Side-chain swaps in a nanobody against a Bacteroidia thioesterase-like protein

Target sequence: MTTNLLEEGLRLTLEKRVEPEDLASTLETSSVQALSTSSLILIIEKAVANLIGPYLKEDEETVSTAINIKHFKPVGLGHKVRCIVHLKYIENKKLFFDIAIFNENHEELAIGAHSRYIINKNSFDASLK

Starting nanobody sequence: QWQLVESGGGLVQAGGSLRLSCTASGRNSRKLSIGWYRQTAGNEREWVAYIDSRGDLLYADSVKGRFTISRDNAKNTVYLQMNSLKPEDTAVYYCAAGYVGLSFIILNPPLKSWGQGTPVTVSS

Backbone model:
Amino acid sequence: MTTNLLEEGLRLTLEKRVEPEDLASTLETSSVQALSTSSLILIIEKAVANLIGPYLKEDEETVSTAINIKHFKPVGLGHKVRCIVHLKYIENKKLFFDIAIFNENHEELAIGAHSRYIINKNSFDASLK
Amino acid sequence: QWQLVESGGGLVQAGGSLRLSCTASGRNSRKLSIGWYRQTAGNEREWVAYIDSRGDLLYADSVKGRFTISRDNAKNTVYLQMNSLKPEDTAVYYCAAGYVGLSFIILNPPLKSWGQGTPVTVSS
Repeated sequence: MTTNLLEEGLRLTLEKRVEPEDLASTLETSSVQALSTSSLILIIEKAVANLIGPYLKEDEETVSTAINIKHFKPVGLGHKVRCIVHLKYIENKKLFFDIAIFNENHEELAIGAHSRYIINKNSFDASLK
Repeated sequence: QWQLVESGGGLVQAGGSLRLSCTASGRNSRKLSIGWYRQTAGNEREWVAYIDSRGDLLYADSVKGRFTISRDNAKNTVYLQMNSLKPEDTAVYYCAAGYVGLSFIILNPPLKSWGQGTPVTVSS
């Protein structure tokens, strides 16, 4: 990344080792000992937050508006996953990301799409009272 | 949202020691995880060490046993103590931040997440 602007084309790769707390069995969404979809969503959101956070203004934040994930292959405890997020499209305050998830062996684990909306943090928090 | 400032670089003889500092400021800066990276001329930045907001840490194989990363939460500062320095440790050292724990590594931090860098020269 060589730009100082929040612009289309930004990308980031976040690597995470699968830990016991990430498993579907631990989170009680299934008995299988594989990385849960809810944990994968957290990984995706962290990757996006770390990609765009440095570019947001002091009073700005983003909230999620949609997420879509398709799984191809499971991954278990102790293995690493790499989540690649790519800011594909900006329309006003809407941000759209392409998501690709791989293991250390470059095998595709999942793909997805994610969208977020830029908000004023103070206004947003006030609206939740 | 955050800013990072490195300091502590300089010239040192092989076998010597230096302590680098990375001070974070700005909103939510106390929750940041901090990684140290280094860059030699003509090469890509190489990850060196990582510490998360809880104090859990990880080192690259090339520096294990010689470098120690630590955190002073009161000063919002991460230190890299570099002992037994070798000429091959000569590089510009950068810190970079994110909102991730130990099991998370940002492989290519965005430009705005970096500090300005602090040069280290280890003479033979």

The target is a fluoroacetyl-CoA-specific thioesterase-like domain-containing protein from Bacteroidia. The site combines a strand, including Leu12 to Lys16, with a helical surface bearing Ile43, Lys46, Asn50, Leu51, Pro54 and Tyr55. Numbering is sequential along each chain and follows no antibody scheme.

The nanobody engages mainly through its CDR3 loop. Its Ile105 and Leu107 pair backbone to backbone with target Glu15 and Thr13, while its Phe104, Ile106 and Pro110 each touch both strand and helix. All structures and effects described here come from computation, not from experiment. Each design modifies the current lead, initially the starting nanobody.

Q: What happens on swapping Pro110 to Asn in CDR3?

A: The design ranks lower and is set aside. Pro110 rests against target Leu12, Leu51 and Tyr55, whereas the variant cannot be placed reliably. A polar amide probably suits this greasy patch less well than a rigid, nonpolar ring.

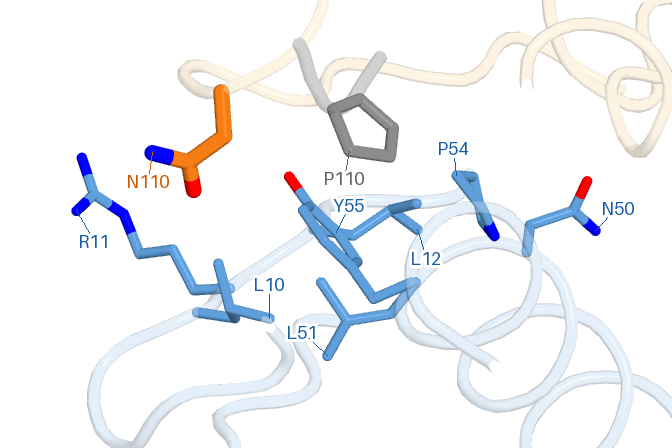
Pro110 to Asn near target Leu12, Leu51 and Tyr55, with the old side chain gray, the new one orange and target residues blue. Dashes in these pictures mark polar contacts in a single prediction; the discussion ignores those that don't recur across predictions.

Q: How does Pro110 to Leu fare?

A: Predicted binding is far weaker, so Pro110 stays. No dependable binding geometry emerges. Since leucine is also nonpolar, the position seems to need proline's compact shape or its constraint on the backbone.

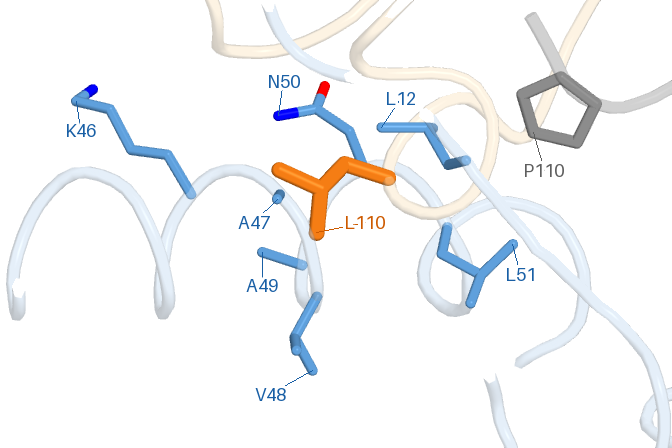
Pro110 to Leu, overlaid on the earlier pose, with target Leu12, Asn50 and Leu51.

Q: What is the effect of Tyr99 to Arg, early in CDR3?

A: It is predicted to boost binding, and this design becomes the current lead. Both residues hydrogen-bond to target Asn50 through their backbone, so the contacts do not explain the gain.

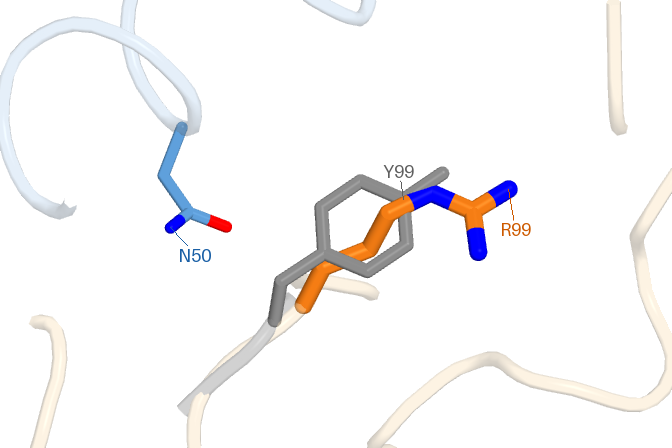
Tyr99 to Arg beside target Asn50.

Q: Where does Asn108 to Ser, also in CDR3, rank?

A: It ranks about level with the current lead and is not kept. Asn108 touches target Leu12 and hydrogen-bonds to the Thr13 backbone. Serine gives up the Leu12 contact and bonds to Thr13 backbone to backbone. Elsewhere, binder Lys112 leaves target Pro54 and forms a salt bridge with target Glu7. The asparagine side chain appears dispensable.

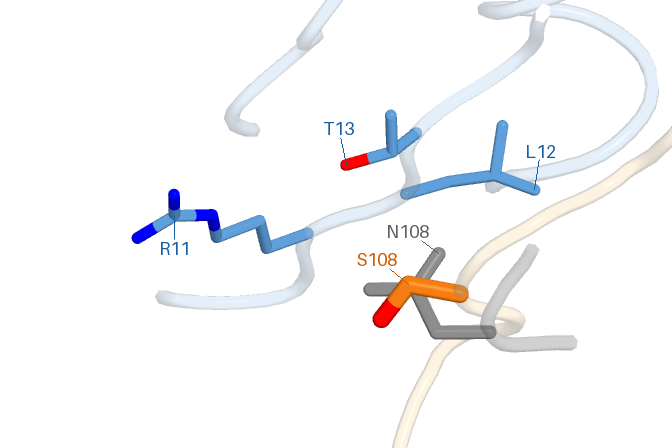
Asn108 to Ser with target Arg11, Leu12 and Thr13.

Q: What does Ile106 to Met do in the middle of CDR3?

A: Predicted binding is essentially unchanged, and Ile106 remains. Both side chains lie against target Leu12 and Asn50, suggesting that a flexible hydrophobic chain can stand in for a branched one here.

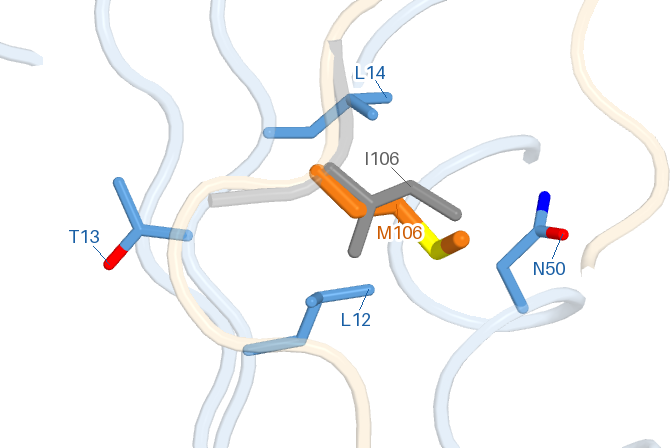
Ile106 to Met near target Leu12, Leu14 and Asn50.

Q: How does the CDR3 swap Pro109 to Ile compare?

A: The modelled interaction gets stronger, and Ile109 joins Arg99 in the current lead. Pro109 has no lasting target contact, and isoleucine only grazes target Arg11 and Leu12. Its neighbours shift, however. Binder Asn108 and Pro110 both leave Leu12, the former pairing backbones with target Thr13 and the latter meeting target Leu10 and Arg11. Removing proline's constraint may let the loop settle better along the strand.

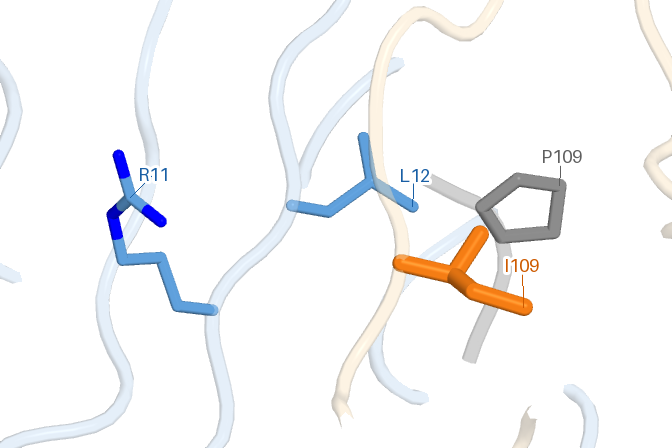
Pro109 to Ile beside target Arg11 and Leu12.

Q: What follows from combining Phe104 to Glu with Ile109 to Gln in CDR3?

A: The predicted effect is negative, and neither swap is kept. Phe104 sits among target Leu14, Lys16, Ile43 and Lys46. Glutamate still touches both lysines and forms a salt bridge with Lys46, but loses Leu14 and Ile43. Binder Gln109 rests on target Leu12. The charge pair may not repay the lost hydrophobic packing, though either swap could be responsible.

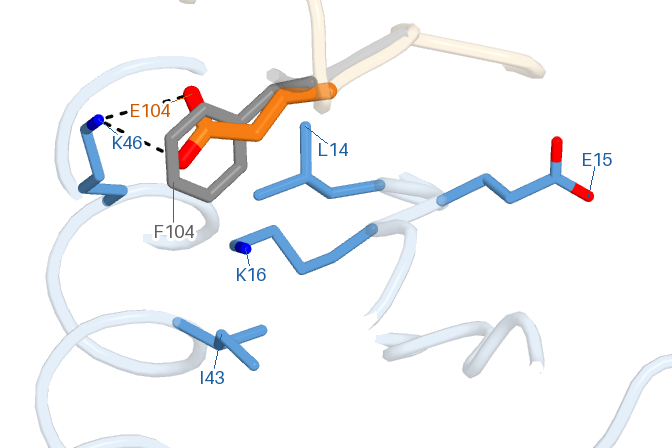
Phe104 to Glu among target Leu14, Lys16, Ile43 and Lys46.

Q: What about Ile106 to Asn together with Asn108 to Leu?

A: This design ranks far lower and is dropped. In the current lead, Ile106 covers target Leu12 and Asn50, and Asn108 pairs with the target Thr13 backbone. The variant has no trustworthy pose. Putting a polar group at the hydrophobic position 106 is a plausible cause, but leucine at 108 may contribute.

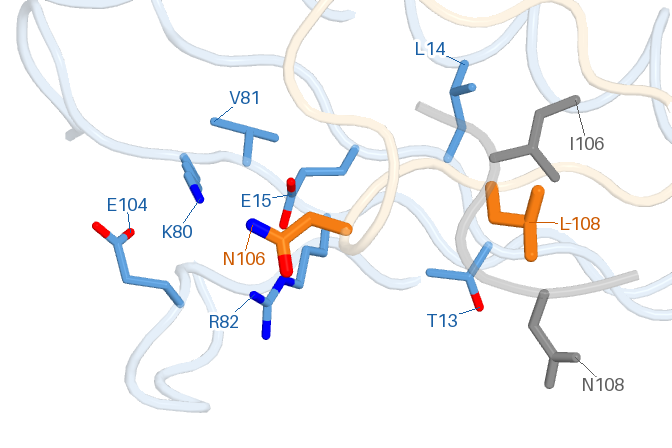
Ile106 to Asn and Asn108 to Leu, overlaid on the earlier pose, with target Thr13, Leu14, Glu15 and Arg82.

Q: How do Arg99 to Ser and Ser103 to Trp, both in CDR3, fare together?

A: They are predicted to diminish binding greatly, leaving the current lead in place. There, the Arg99 backbone bonds to target Asn50 and Ser103 bonds to target Glu19, but the variant's placement is uncertain. Tryptophan may crowd the loop, and losing arginine may undo the earlier gain.

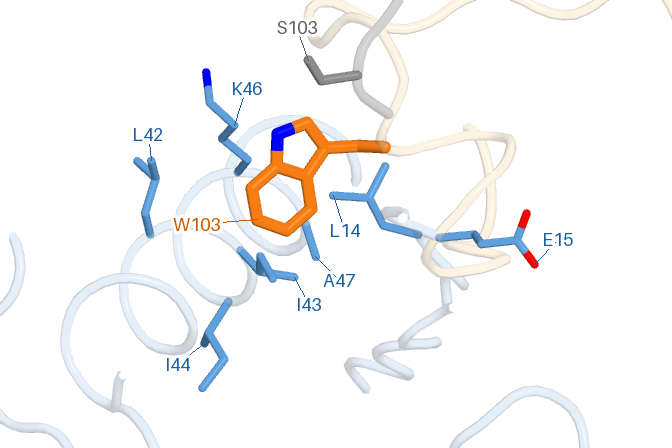
Ser103 to Trp, overlaid on the earlier pose, with target Leu14, Ile43 and Lys46.

Q: What comes of Val100 to Ile in CDR3?

A: The predicted effect is neutral, so Val100 stays. Valine just brushes target Leu14 and Asn50, while the longer isoleucine packs against target Leu14 and Lys46. Closer contact here brings no evident benefit.

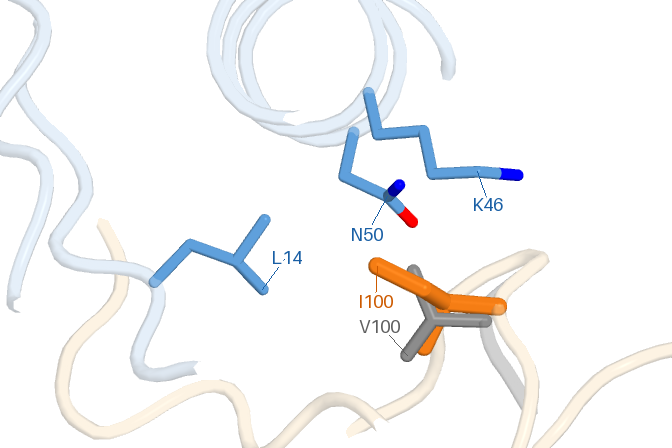
Val100 to Ile near target Leu14, Lys46 and Asn50.

Q: What happens with Arg27 to Asp in CDR1 plus Phe104 to Trp in CDR3?

A: The modelled interaction gets much weaker, and both swaps are discarded. Arg27 lies against target Glu58, so aspartate brings two negative charges together. Trp104 retains target Leu14, Lys16 and Lys46 but misses Ile43, and binder Ser103 loses its bond to target Glu19. Repulsion and a poorer ring fit could both matter.

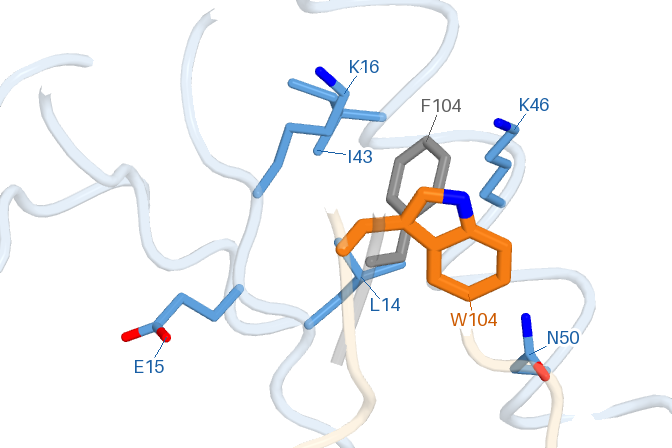
Phe104 to Trp among target Leu14, Lys16, Ile43 and Lys46.

Q: Where does a design with Asn108 to Phe and, late in CDR3, Ser113 to Arg rank?

A: It ranks far lower and is not carried forward. Asn108 pairs with the target Thr13 backbone and Ser113 hydrogen-bonds to target Tyr55, but no reliable model shows what their replacements do. Either larger side chain might be hard to accommodate.

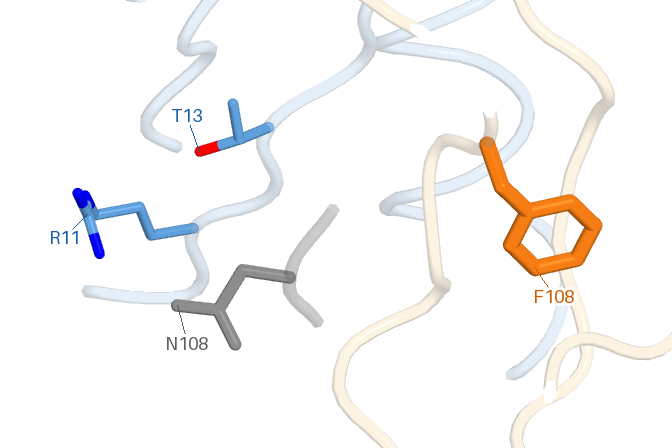
Asn108 to Phe, overlaid on the earlier pose, with target Arg11 and Thr13.

Q: What does Ser113 to Tyr do alone?

A: Predicted binding is weaker, so serine is retained. Tyrosine lies against target Pro54 and Tyr55 but gives up the hydrogen bond to Tyr55, and binder Lys112 loses its packing against target Glu7. A small hydrogen-bonding residue seems to fit here better than a large ring.

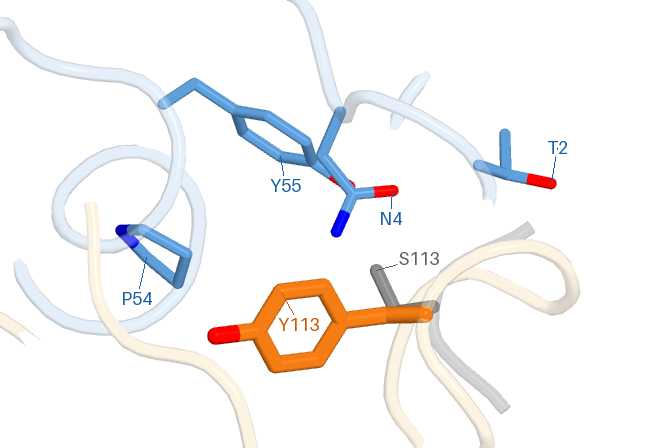
Ser113 to Tyr beside target Pro54 and Tyr55.

Q: How does Phe104 to Tyr combined with Ser113 to Val compare?

A: The pair is predicted to diminish binding and is set aside. Tyr104 loses target Ile43, and Val113 touches target Tyr55 without a hydroxyl to bond with it. Binder Lys112 also loses a bond to the target Leu5 backbone and its packing against Glu7. Binder Ser103 trades its hydrogen bond with target Glu19 for bonds to Lys16 and Arg17, apparently without making up the loss. Neither swap can be singled out.

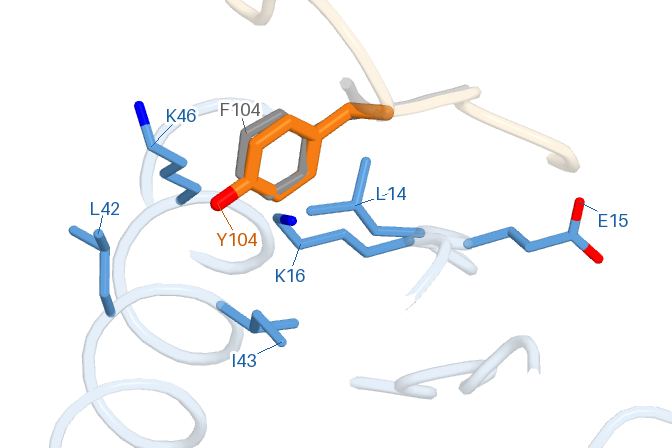
Phe104 to Tyr among target Leu14, Lys16, Ile43 and Lys46.

Q: What is the effect of Phe104 to Ile with Lys112 to Glu, both in CDR3?

A: The predicted effect is strongly negative, and the current lead stands. Its Lys112 forms a salt bridge with target Glu7, bonds to the Leu5 backbone and touches Leu10 and Tyr55. The variant cannot be positioned with confidence. Glutamate would be expected to repel Glu7, and isoleucine may fill phenylalanine's space poorly.

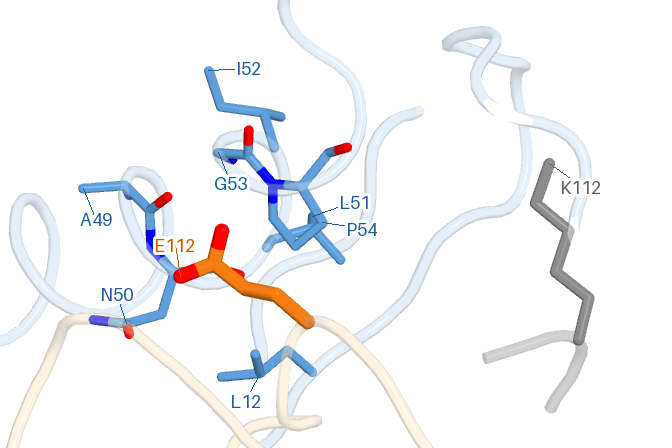
Lys112 to Glu, overlaid on the earlier pose, with target Leu12, Asn50, Leu51 and Pro54.

Q: What follows from Ser103 to Gly together with Asn108 to Asp?

A: The design ranks higher and becomes the current lead. Glycine gives up the hydrogen bond to target Glu19 and only skims the surface there. Asp108 keeps the backbone pairing with target Thr13 and adds a salt bridge to target Arg11. Either that charge pair or glycine's backbone freedom could account for the gain.

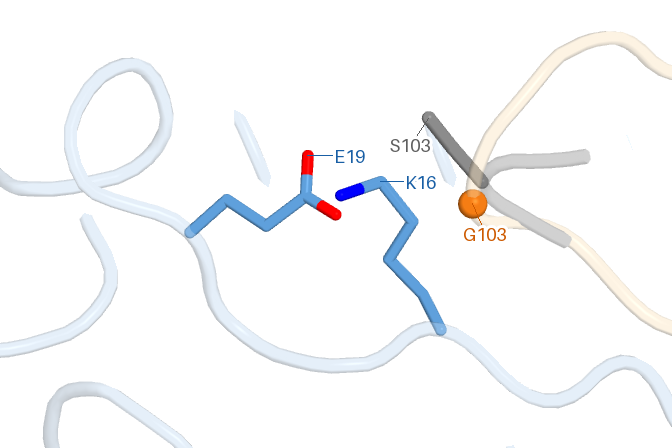
Ser103 to Gly near target Lys16 and Glu19.

Q: How does Asp108 to Ser fare in this setting?

A: The modelled interaction is about as strong as before, and Asp108 stays. Serine loses the salt bridge to target Arg11 but keeps the backbone pairing with target Thr13 and adds hydrogen bonds to that residue. These bonds may replace the salt bridge, or Gly103 may supply much of the preceding gain.

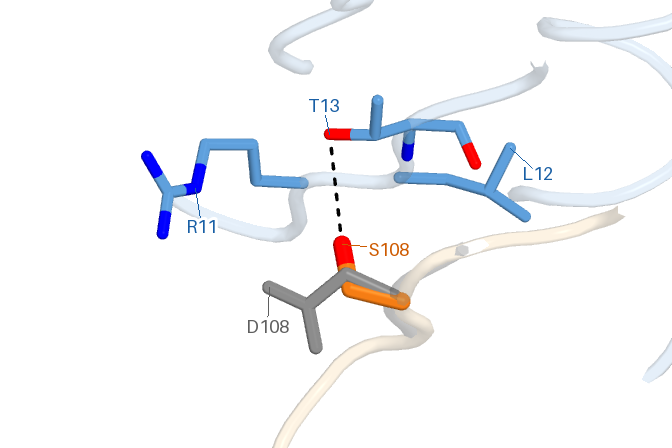
Asp108 to Ser with target Arg11, Leu12 and Thr13.

Q: What happens with Ile105 to Gly and Leu107 to Pro in CDR3?

A: Predicted binding is far weaker, and neither swap is kept. The original residues pair backbones with target Glu15 and Thr13, and Leu107 also lies against both and against target Arg82. The variant has no dependable pose. Proline lacks a backbone NH and glycine favors strands poorly, so the pairing plausibly breaks down.

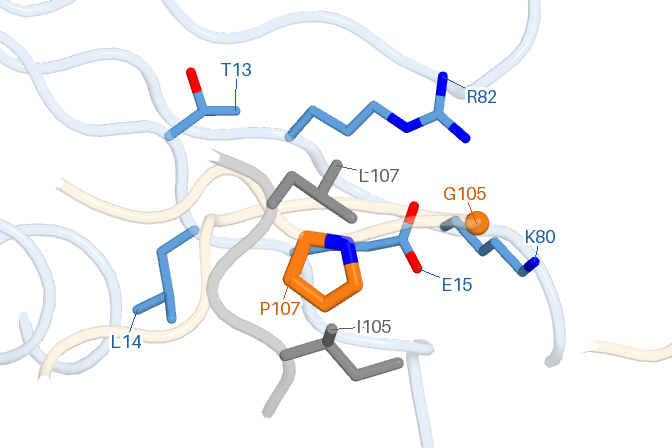
Ile105 to Gly and Leu107 to Pro, overlaid on the earlier pose, with target Thr13, Glu15 and Arg82.

The best design overall carries Tyr99 to Arg, Ser103 to Gly, Asn108 to Asp and Pro109 to Ile. It ranks far higher than the start, and its interface is predicted with moderate confidence.

Final sequence: QWQLVESGGGLVQAGGSLRLSCTASGRNSRKLSIGWYRQTAGNEREWVAYIDSRGDLLYADSVKGRFTISRDNAKNTVYLQMNSLKPEDTAVYYCAAGRVGLGFIILDIPLKSWGQGTPVTVSS

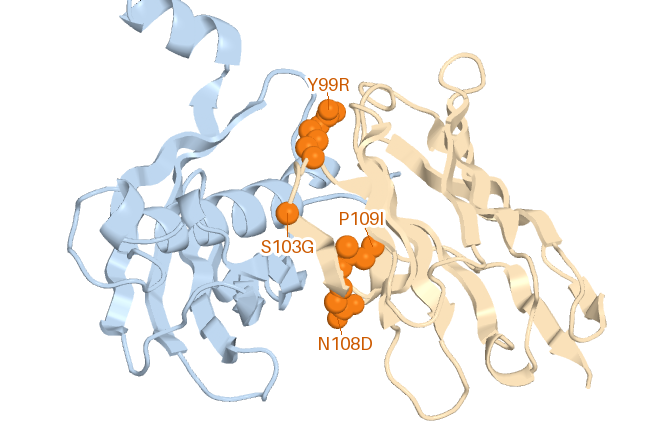
The whole final complex, with the target pale blue, the binder pale orange and side chains that differ from the start as orange spheres.

The predictions favor a CDR3 that runs along the target strand, with the backbones of binder positions 105, 107 and 108 bonded to target Glu15 and Thr13. Nonpolar packing accompanies this pairing: Phe104 reaches target Leu14 and Ile43, Ile or Met at 106 covers target Leu12, and Pro110 sits against target Leu51. The case for Pro110 rests on single swaps, whereas Phe104 is only ever changed alongside another residue.

Around this core, the favored binder has Arg27 facing target Glu58, Lys112 facing target Glu7, and a small hydroxyl at 113 for target Tyr55. It also has Arg at 99, Ile at 109, and Gly at 103 with either Asp or Ser at 108. The predictions argue against Asn or Leu at 110 and a large ring at 113. With less certainty, because the swaps come in pairs, they also disfavor replacing Phe104, acids at 27 or 112, a polar residue at 106, bulky side chains at 103 or 108, and strand-breaking residues at 105 and 107.